# Antibody Contacts on a Streptomyces Crystallin Domain

The target is a Streptomyces killer toxin-like beta/gamma crystallin domain-containing protein.

Target sequence: MLRAAKNTLSLAAAMAGVLVLFGPATSASAAPQAAQSSKCGSLDNGELCIYGPDGPITGNYTTEYCRTGGSGTINVRFGYQIEGGRYVWDGYDNQFIASGDCGSYTRRLSSLGSDDSIRGIMMTDGKVYVTRWMFVS

Starting Fv, with heavy and light chains each numbered sequentially: VH: QVQLVQSGAEVKKPGSSVKVSCKASGYTFTEYDLHWVRQAPGQGLEWIGWIFPSSGQTEYNEKFKGKATITADESTNTAYMELSSLRSEDTAVYYCARNTLGPDGSYWGQGTLVTVSS VL: DIQMTQSPSTLSASVGDRVTITCRSSQSIYDSNIKIKVEWYQQKPGKAPKLLIYKTSRLHSGVPARFSGSGSGTEFTLTISSLQPDDFATYYCFQKTSDSYTFGQGTKVEVK

Predicted starting complex, target first:
Amino acid sequence: MLRAAKNTLSLAAAMAGVLVLFGPATSASAAPQAAQSSKCGSLDNGELCIYGPDGPITGNYTTEYCRTGGSGTINVRFGYQIEGGRYVWDGYDNQFIASGDCGSYTRRLSSLGSDDSIRGIMMTDGKVYVTRWMFVS
Amino acid sequence: QVQLVQSGAEVKKPGSSVKVSCKASGYTFTEYDLHWVRQAPGQGLEWIGWIFPSSGQTEYNEKFKGKATITADESTNTAYMELSSLRSEDTAVYYCARNTLGPDGSYWGQGTLVTVSS
Amino acid sequence: DIQMTQSPSTLSASVGDRVTITCRSSQSIYDSNIKIKVEWYQQKPGKAPKLLIYKTSRLHSGVPARFSGSGSGTEFTLTISSLQPDDFATYYCFQKTSDSYTFGQGTKVEVK
């Protein structure tokens, strides 16, 4: 999945985390409420982002890295951090991301408070990279 | 305990540069954002930027892009801020800070006075 | 960028007074989905700032209970319920919810 811009599309089609595209409803009812759902950090060769659930605080949070530069394939591990807390690394397995590609990890979080902040984290080559902090509400 | 100890005061001429250091102890240096903040005499606080020391990743206040360069050396637990093309209005106390909300706290260096004069 | 404007710039008060400092953000109404949360700092001459309040209303560890923070949207307040001699200082609000973090210009609380 490739992310072209962070603010003109509310979650385009994408796939290790399921994106829900908001199309026209079958009725004239209100469109689904957009969430404040992402924060990013720009890296030399790509953009690392965290995405939150649409609306409620409890839900799926996705850490995503999309490469726009560099050569070869990188080996990454995704995670998150709640502000004031420790790194939480996702799963056991690393992912490989080719130049021009994206990788991501989606996990469900149910213990966040309304005034918490969260960021995405990524480890590659023994270095940890971060997004900006996202308020969960 | 968490400490941030900054290098000593500097007196510089216009057009030169200065590099201020901030040595961290009492915590895992690579796990926390480190910020630089300045305060001109008699003035308020200005945020300059931050660094994440593990990767060297930085973000800057637009006002300071091209003026300030923030780096970190994880082998010595030391962050640096270099100011280039110094002018008299760059005279200020410069602080480093680890600003983490919640139980991990907020910690500031003692400040470094940089004086730019002919 | 979000600008933070404090009022008043200077406040004269006596020990025992209730003190209220206001901080307003420059956020436009079309950006109202961005929730502003602020920190409050105390600074005494020649000293680094100290955190008092984070996430708008949470008291930092070791800060006396006479300090409180509140607010939402574009307006935030720091309140000292009964001013003590140790509270004469300059106070700053700070936001880190935009791409560029900003301080208010400061409010000096001085003895009447």

Every structure and binding outcome here is a computed prediction, not a measurement.

## The light-chain loops, CDR-H1 and CDR-H3

Does light K37Y/R58Y gain or lose affinity against the starting design? It loses predicted affinity, so the start remains the incumbent. Light Tyr37 still packs against target Phe135, but its backbone hydrogen-bond partner moves from target Ser114 to Ser137. Light Tyr58 touches target Asp115 without arginine's salt bridge, a plausible cost.

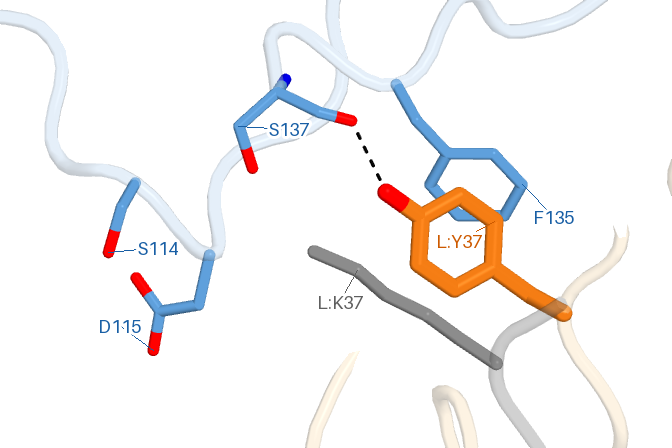
Light K37Y beside target Ser114, Asp115, Phe135 and Ser137, with the old side chain gray, the new orange and the target blue. These views use one predicted model apiece and draw its polar contacts as dashes; some don't hold up in repeat predictions, and the text doesn't count them.

Would you keep heavy E31K/P103T or drop it? Keep it; predicted binding improves. Heavy Lys31 only brushes target Tyr87 and Arg119, where glutamate rested against Tyr87. Heavy Pro103 grazed target Gly84, whereas threonine packs against target Glu83 and hydrogen-bonds to it. Threonine offers donors that proline lacks, though either substitution could be responsible.

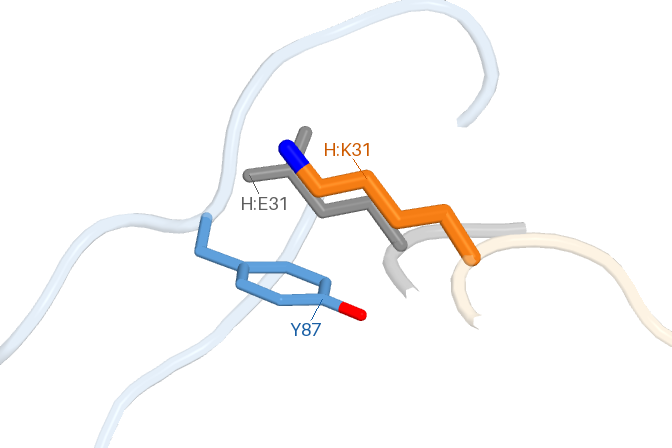
Heavy E31K beside target Tyr87.

Does heavy L101E with light K37Y compromise binding? No, it strengthens modelled binding, and both join the incumbent. Heavy Glu101 retains leucine's contacts with target Glu83 and Trp133 but leaves Phe135. Light Tyr37 stays against target Phe135 and adds a hydrogen bond to Ser137. That bond may help, but the credit belongs to the pair.

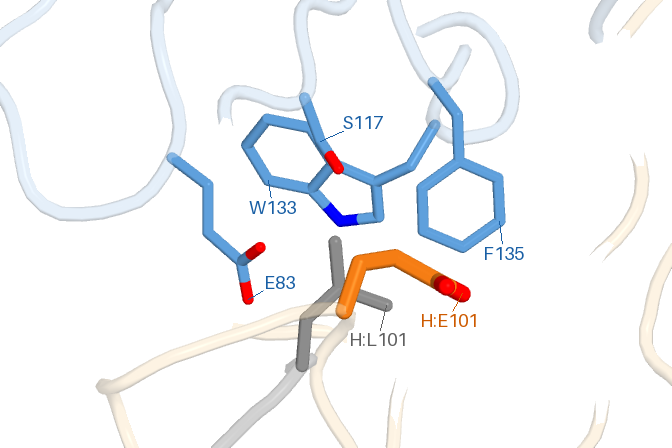
Heavy L101E among target Glu83, Ser117, Trp133 and Phe135.

## CDR-H2, the third loops and CDR-L1

True or false: heavy Q57E binds less tightly than the incumbent? True, far less tightly in the prediction. Heavy Gln57, in CDR-H2, packs against target Tyr129 and hydrogen-bonds to the backbone of Ser42 and Val130. The candidate has no reliable placement. Glutamate has a similar shape but adds charge and lacks the amide donor, which may explain the loss.

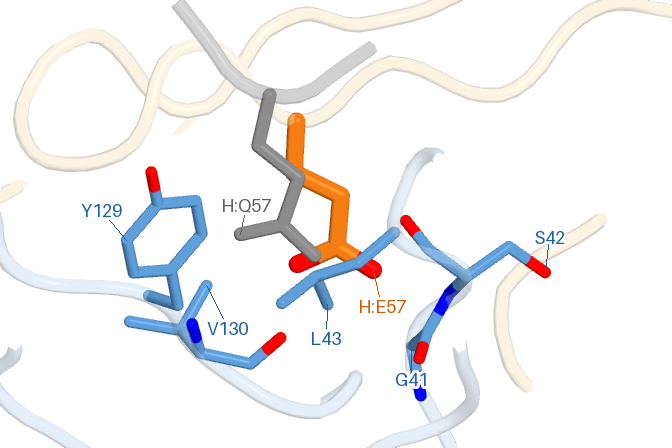
Heavy Q57E laid onto the earlier pose, near target Ser42, Tyr129 and Val130.

Does heavy G102L with light T97V gain or lose affinity? It loses computed affinity. Heavy Leu102 packs against target Glu83, replacing glycine's backbone hydrogen bond. Light Val97 keeps its backbone bond to target Lys39 and adds contacts with Gln36 and Phe135. Perhaps CDR-H3 needs glycine's flexibility, but the effects cannot be separated.

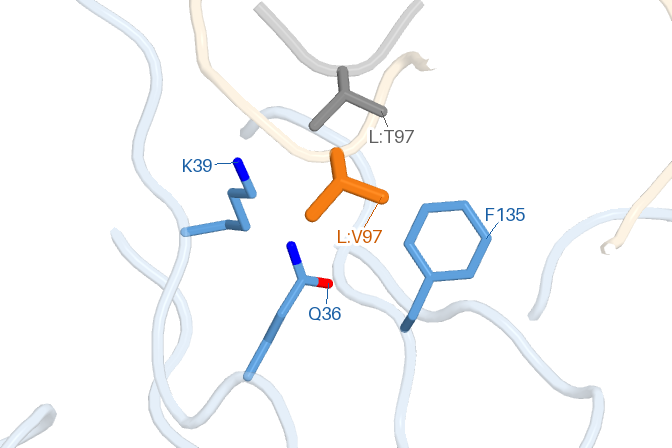
Light T97V beside target Gln36, Lys39 and Phe135.

Is heavy D104G one to keep or drop? Drop it; predicted binding suffers badly. Heavy Asp104 only skims target Gly84, and glycine makes no lasting contact. So small a change in contacts cannot explain the loss; aspartate may help shape CDR-H3.

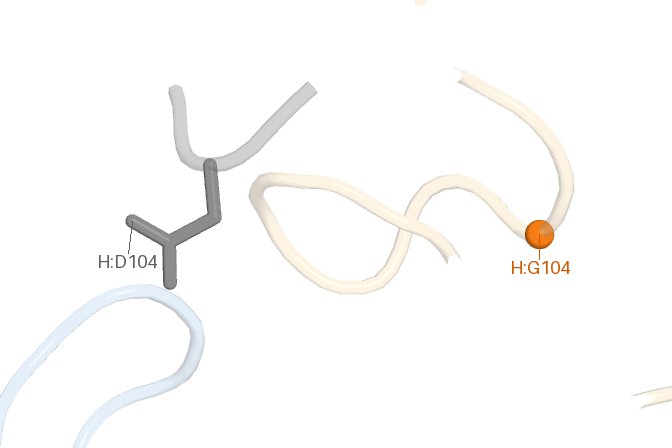
Heavy D104G, with the old binder laid onto the new pose and no target residue close enough to draw.

Does heavy F52R with light Y101R compromise binding? Yes, modelled binding is severely compromised. Heavy Phe52 lies against target Val128 and Val130, while light Tyr101 packs against and hydrogen-bonds to target Arg132. The candidate finds no dependable pose. Putting positive charge on a greasy patch, or beside another arginine, could each be costly.

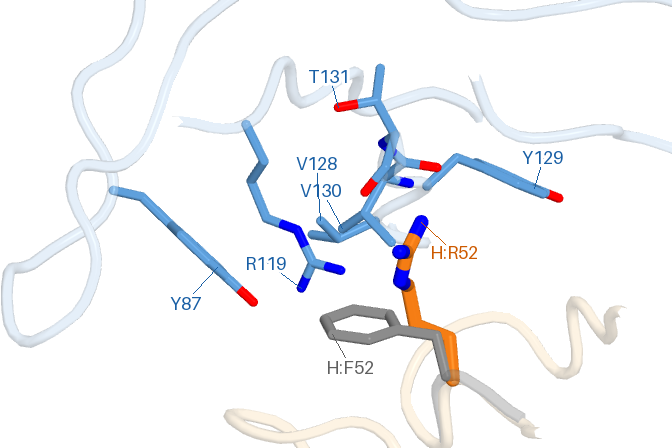
Heavy F52R laid onto the earlier pose, near target Tyr87, Arg119, Val128 and Val130.

True or false: light D31Y/K35R binds less tightly? False; predicted binding is roughly equal, and the incumbent stays. Light Asp31 grazes target Pro32, and tyrosine finds no steady partner. Light Arg35 touches target Ser137 more faintly than lysine does. These CDR-L1 side chains seem to contribute little.

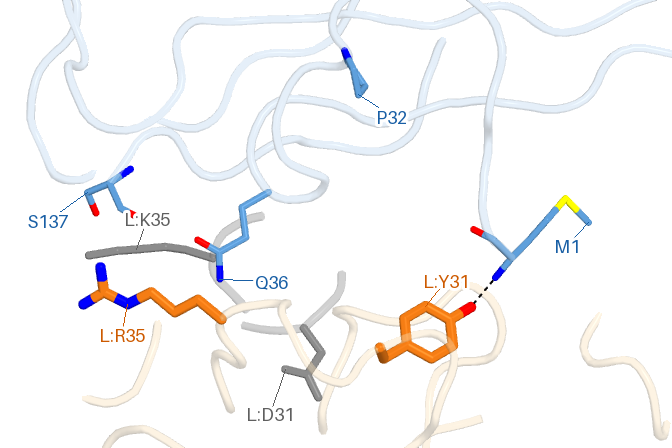
Light D31Y/K35R near target Met1, Pro32, Gln36 and Ser137.

## CDR-H2 and the base of CDR-H3

Does heavy S54W/E59T gain or lose affinity? It loses a great deal of predicted affinity. Heavy Trp54 trades serine's bond to the target Val128 backbone for one to Gly126, and packs against Tyr87, Lys127 and Val128. Heavy Thr59 gives up glutamate's salt bridge with target Arg132 and its contacts with Gly41 and Ser42. The added packing apparently cannot replace those polar anchors.

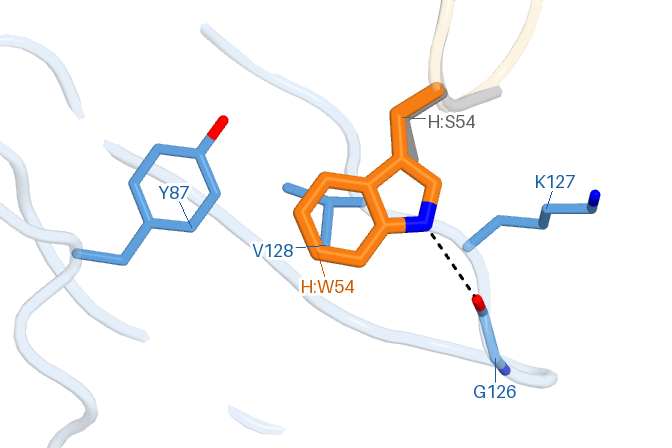
Heavy S54W among target Tyr87, Gly126, Lys127 and Val128.

Would you keep heavy T58L? Drop it; computed binding suffers greatly. Both threonine and leucine merely graze target Ser42, and heavy Gln57 even gains packing against target Val130. The contacts do not explain this result.

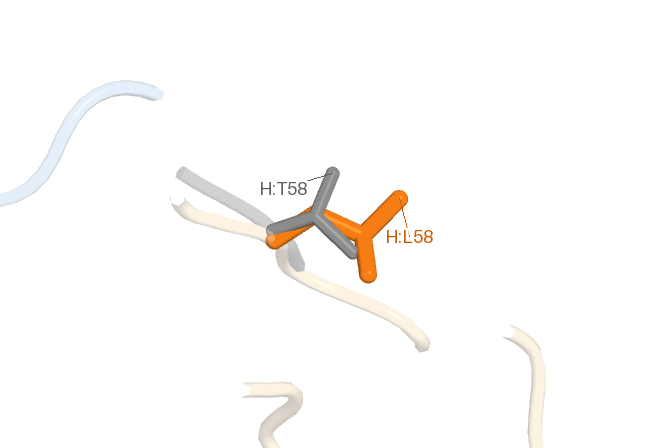
Heavy T58L, with no target residue close enough to draw.

Does heavy T100L compromise binding? No, it strengthens predicted binding and becomes the incumbent. Heavy Thr100 brushes target Glu83, and leucine has no steady contact. Elsewhere, light Asn33 and Ile34 gain backbone hydrogen bonds with target Ala34 and Gln33, respectively. The benefit therefore looks indirect, perhaps through how the loops settle.

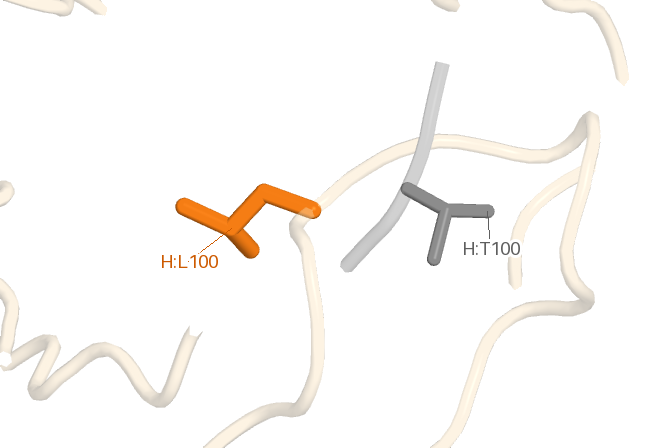
Heavy T100L, with the old binder laid onto the new pose and no target residue close enough to draw.

True or false: heavy S55F/Q57M binds less tightly? True, much less tightly in the model. Heavy Ser55 and Gln57 hydrogen-bond to the backbone of target Val128 and Val130, and the serine packs against Tyr129. Neither replacement offers a side-chain donor, which may be why the candidate has no trustworthy pose.

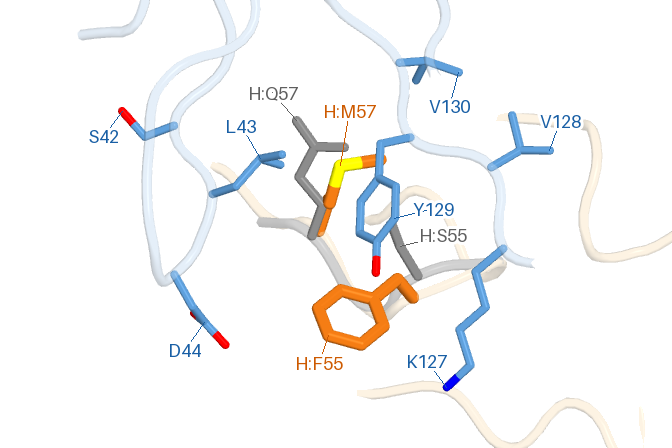
Heavy S55F/Q57M near target Ser42, Leu43, Val128, Tyr129 and Val130.

## CDR-H3 and the contacts around target Phe135

Does heavy E101Y with light Y37F gain or lose affinity? Predicted affinity falls sharply. Heavy Tyr101 packs against target Glu83 and Trp133, removing a close pairing of negative charges. Light Phe37 retains target Phe135 but loses Asp115 and, lacking the hydroxyl, the bonds to Ser137. CDR-L1 also loses backbone bonds to target Gln33 and Ala34.

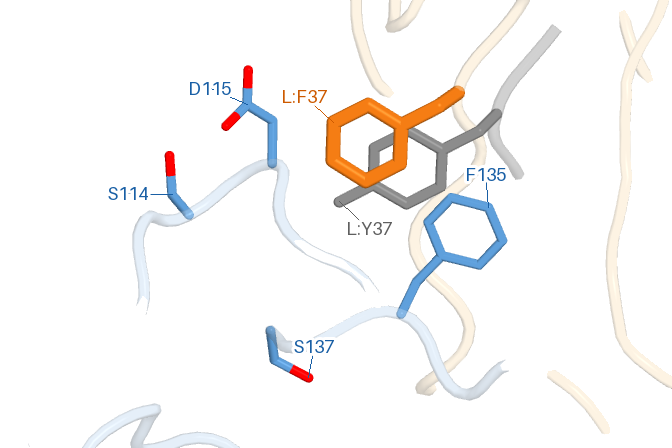
Light Y37F beside target Ser114, Asp115, Phe135 and Ser137.

Would you keep heavy E101Y alone? Drop it; modelled binding again suffers badly, so light Y37F is not needed for a large loss. Tyrosine packs as in the previous candidate, while heavy Asp104 loses its bond to target Gly84 and CDR-L1 loosens from target Gln33 and Ala34. The ring's bulk may disturb the loops, outweighing any relief of repulsion.

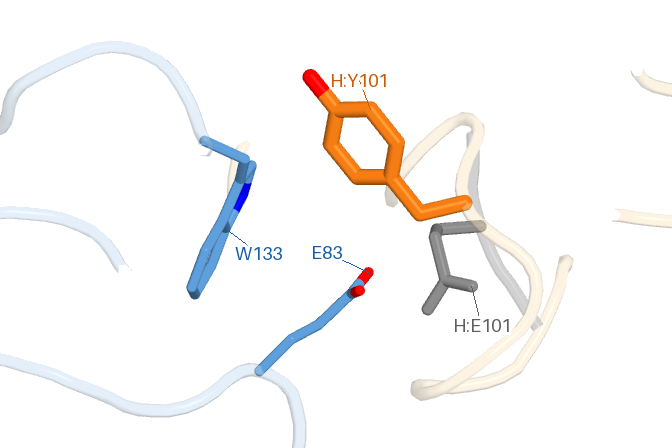
Heavy E101Y beside target Glu83 and Trp133.

Does heavy D104P with light T97N compromise binding? Yes, severely, by the prediction. In the incumbent, heavy Asp104 hydrogen-bonds to the target Gly84 backbone; proline makes no stable contact. Light Asn97 keeps target Lys39 but loses threonine's contacts with Gln36 and Phe135, and the pose shifts. Either substitution could contribute, though the result echoes heavy D104G.

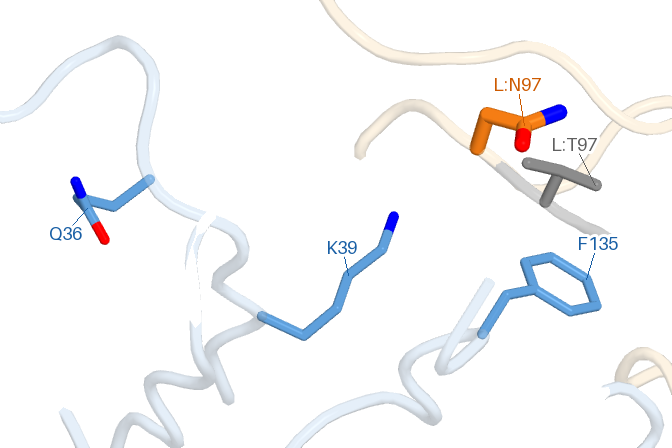
Light T97N beside target Gln36, Lys39 and Phe135.

True or false: heavy F52L with light Y37L binds less tightly? True, it is predicted to bind less tightly. Heavy Leu52 still covers target Val128 and Val130. Light Leu37 keeps target Asp115 but loses Phe135 and Ser137. The pose shifts, and light Lys35 picks up a bond to target Ser137. Aromatic rings may fit better at one or both positions.

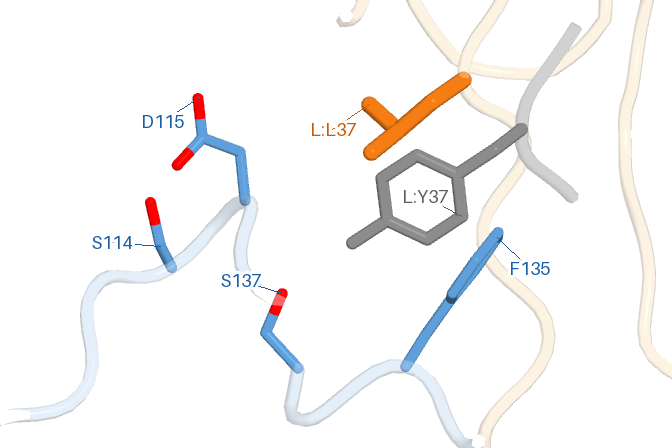
Light Y37L beside target Ser114, Asp115, Phe135 and Ser137.

Does light R58Q gain or lose affinity? It loses predicted affinity. Light Arg58 forms a salt bridge with target Asp115, which neutral glutamine scarcely touches. This isolated substitution suggests that the charge matters, and that its removal also hurt the opening candidate.

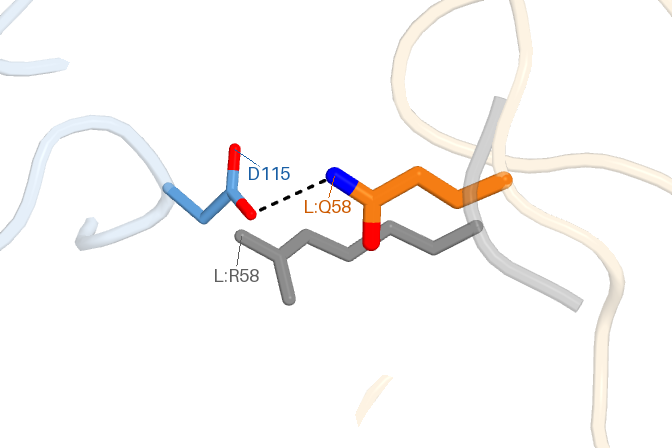
Light R58Q beside target Asp115.

## The whole interface

The best design carries heavy E31K/T100L/L101E/P103T and light K37Y. It is predicted to bind far better than the start, with a confidently modelled interface.

Its sequence: VH: QVQLVQSGAEVKKPGSSVKVSCKASGYTFTKYDLHWVRQAPGQGLEWIGWIFPSSGQTEYNEKFKGKATITADESTNTAYMELSSLRSEDTAVYYCARNLEGTDGSYWGQGTLVTVSS VL: DIQMTQSPSTLSASVGDRVTITCRSSQSIYDSNIKIYVEWYQQKPGKAPKLLIYKTSRLHSGVPARFSGSGSGTEFTLTISSLQPDDFATYYCFQKTSDSYTFGQGTKVEVK

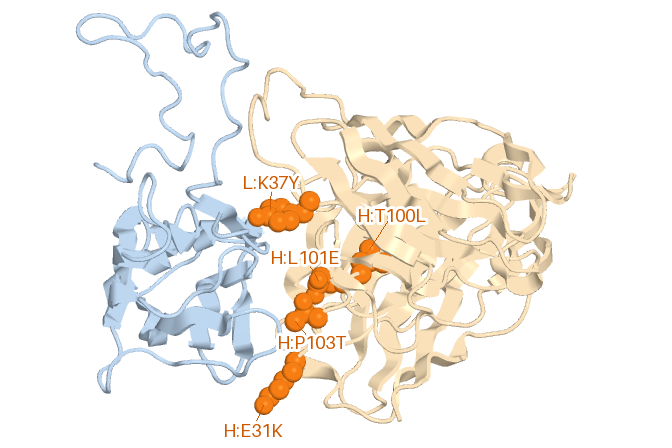
The final complex, with the target pale blue, the binder pale orange and side chains that differ from the start as orange spheres.

What does this target want? Along the target strand from Val128 to Val130, the predictions favor hydrogen-bond donors at heavy Ser54, Ser55 and Gln57, with hydrophobic cover from heavy Trp50 and Phe52. They favor opposite charges nearby: heavy Asp33 and Glu59 facing target Arg119 and Arg132, and light Arg58 facing target Asp115.

Near target Glu83 and Gly84, they favor heavy Glu101, Gly102, Thr103 and Asp104, with Leu100 helping indirectly. Light Tyr37 supplies a ring for target Phe135 and a hydroxyl for Ser137. Several of these preferences rest on paired substitutions or on contacts alone.

The predictions disfavor an acid at heavy 57, leucine at heavy 58, tyrosine at heavy 101, and the loss of heavy Asp104 or light Arg58. Even a residue that hardly touches the target can matter greatly to modelled binding.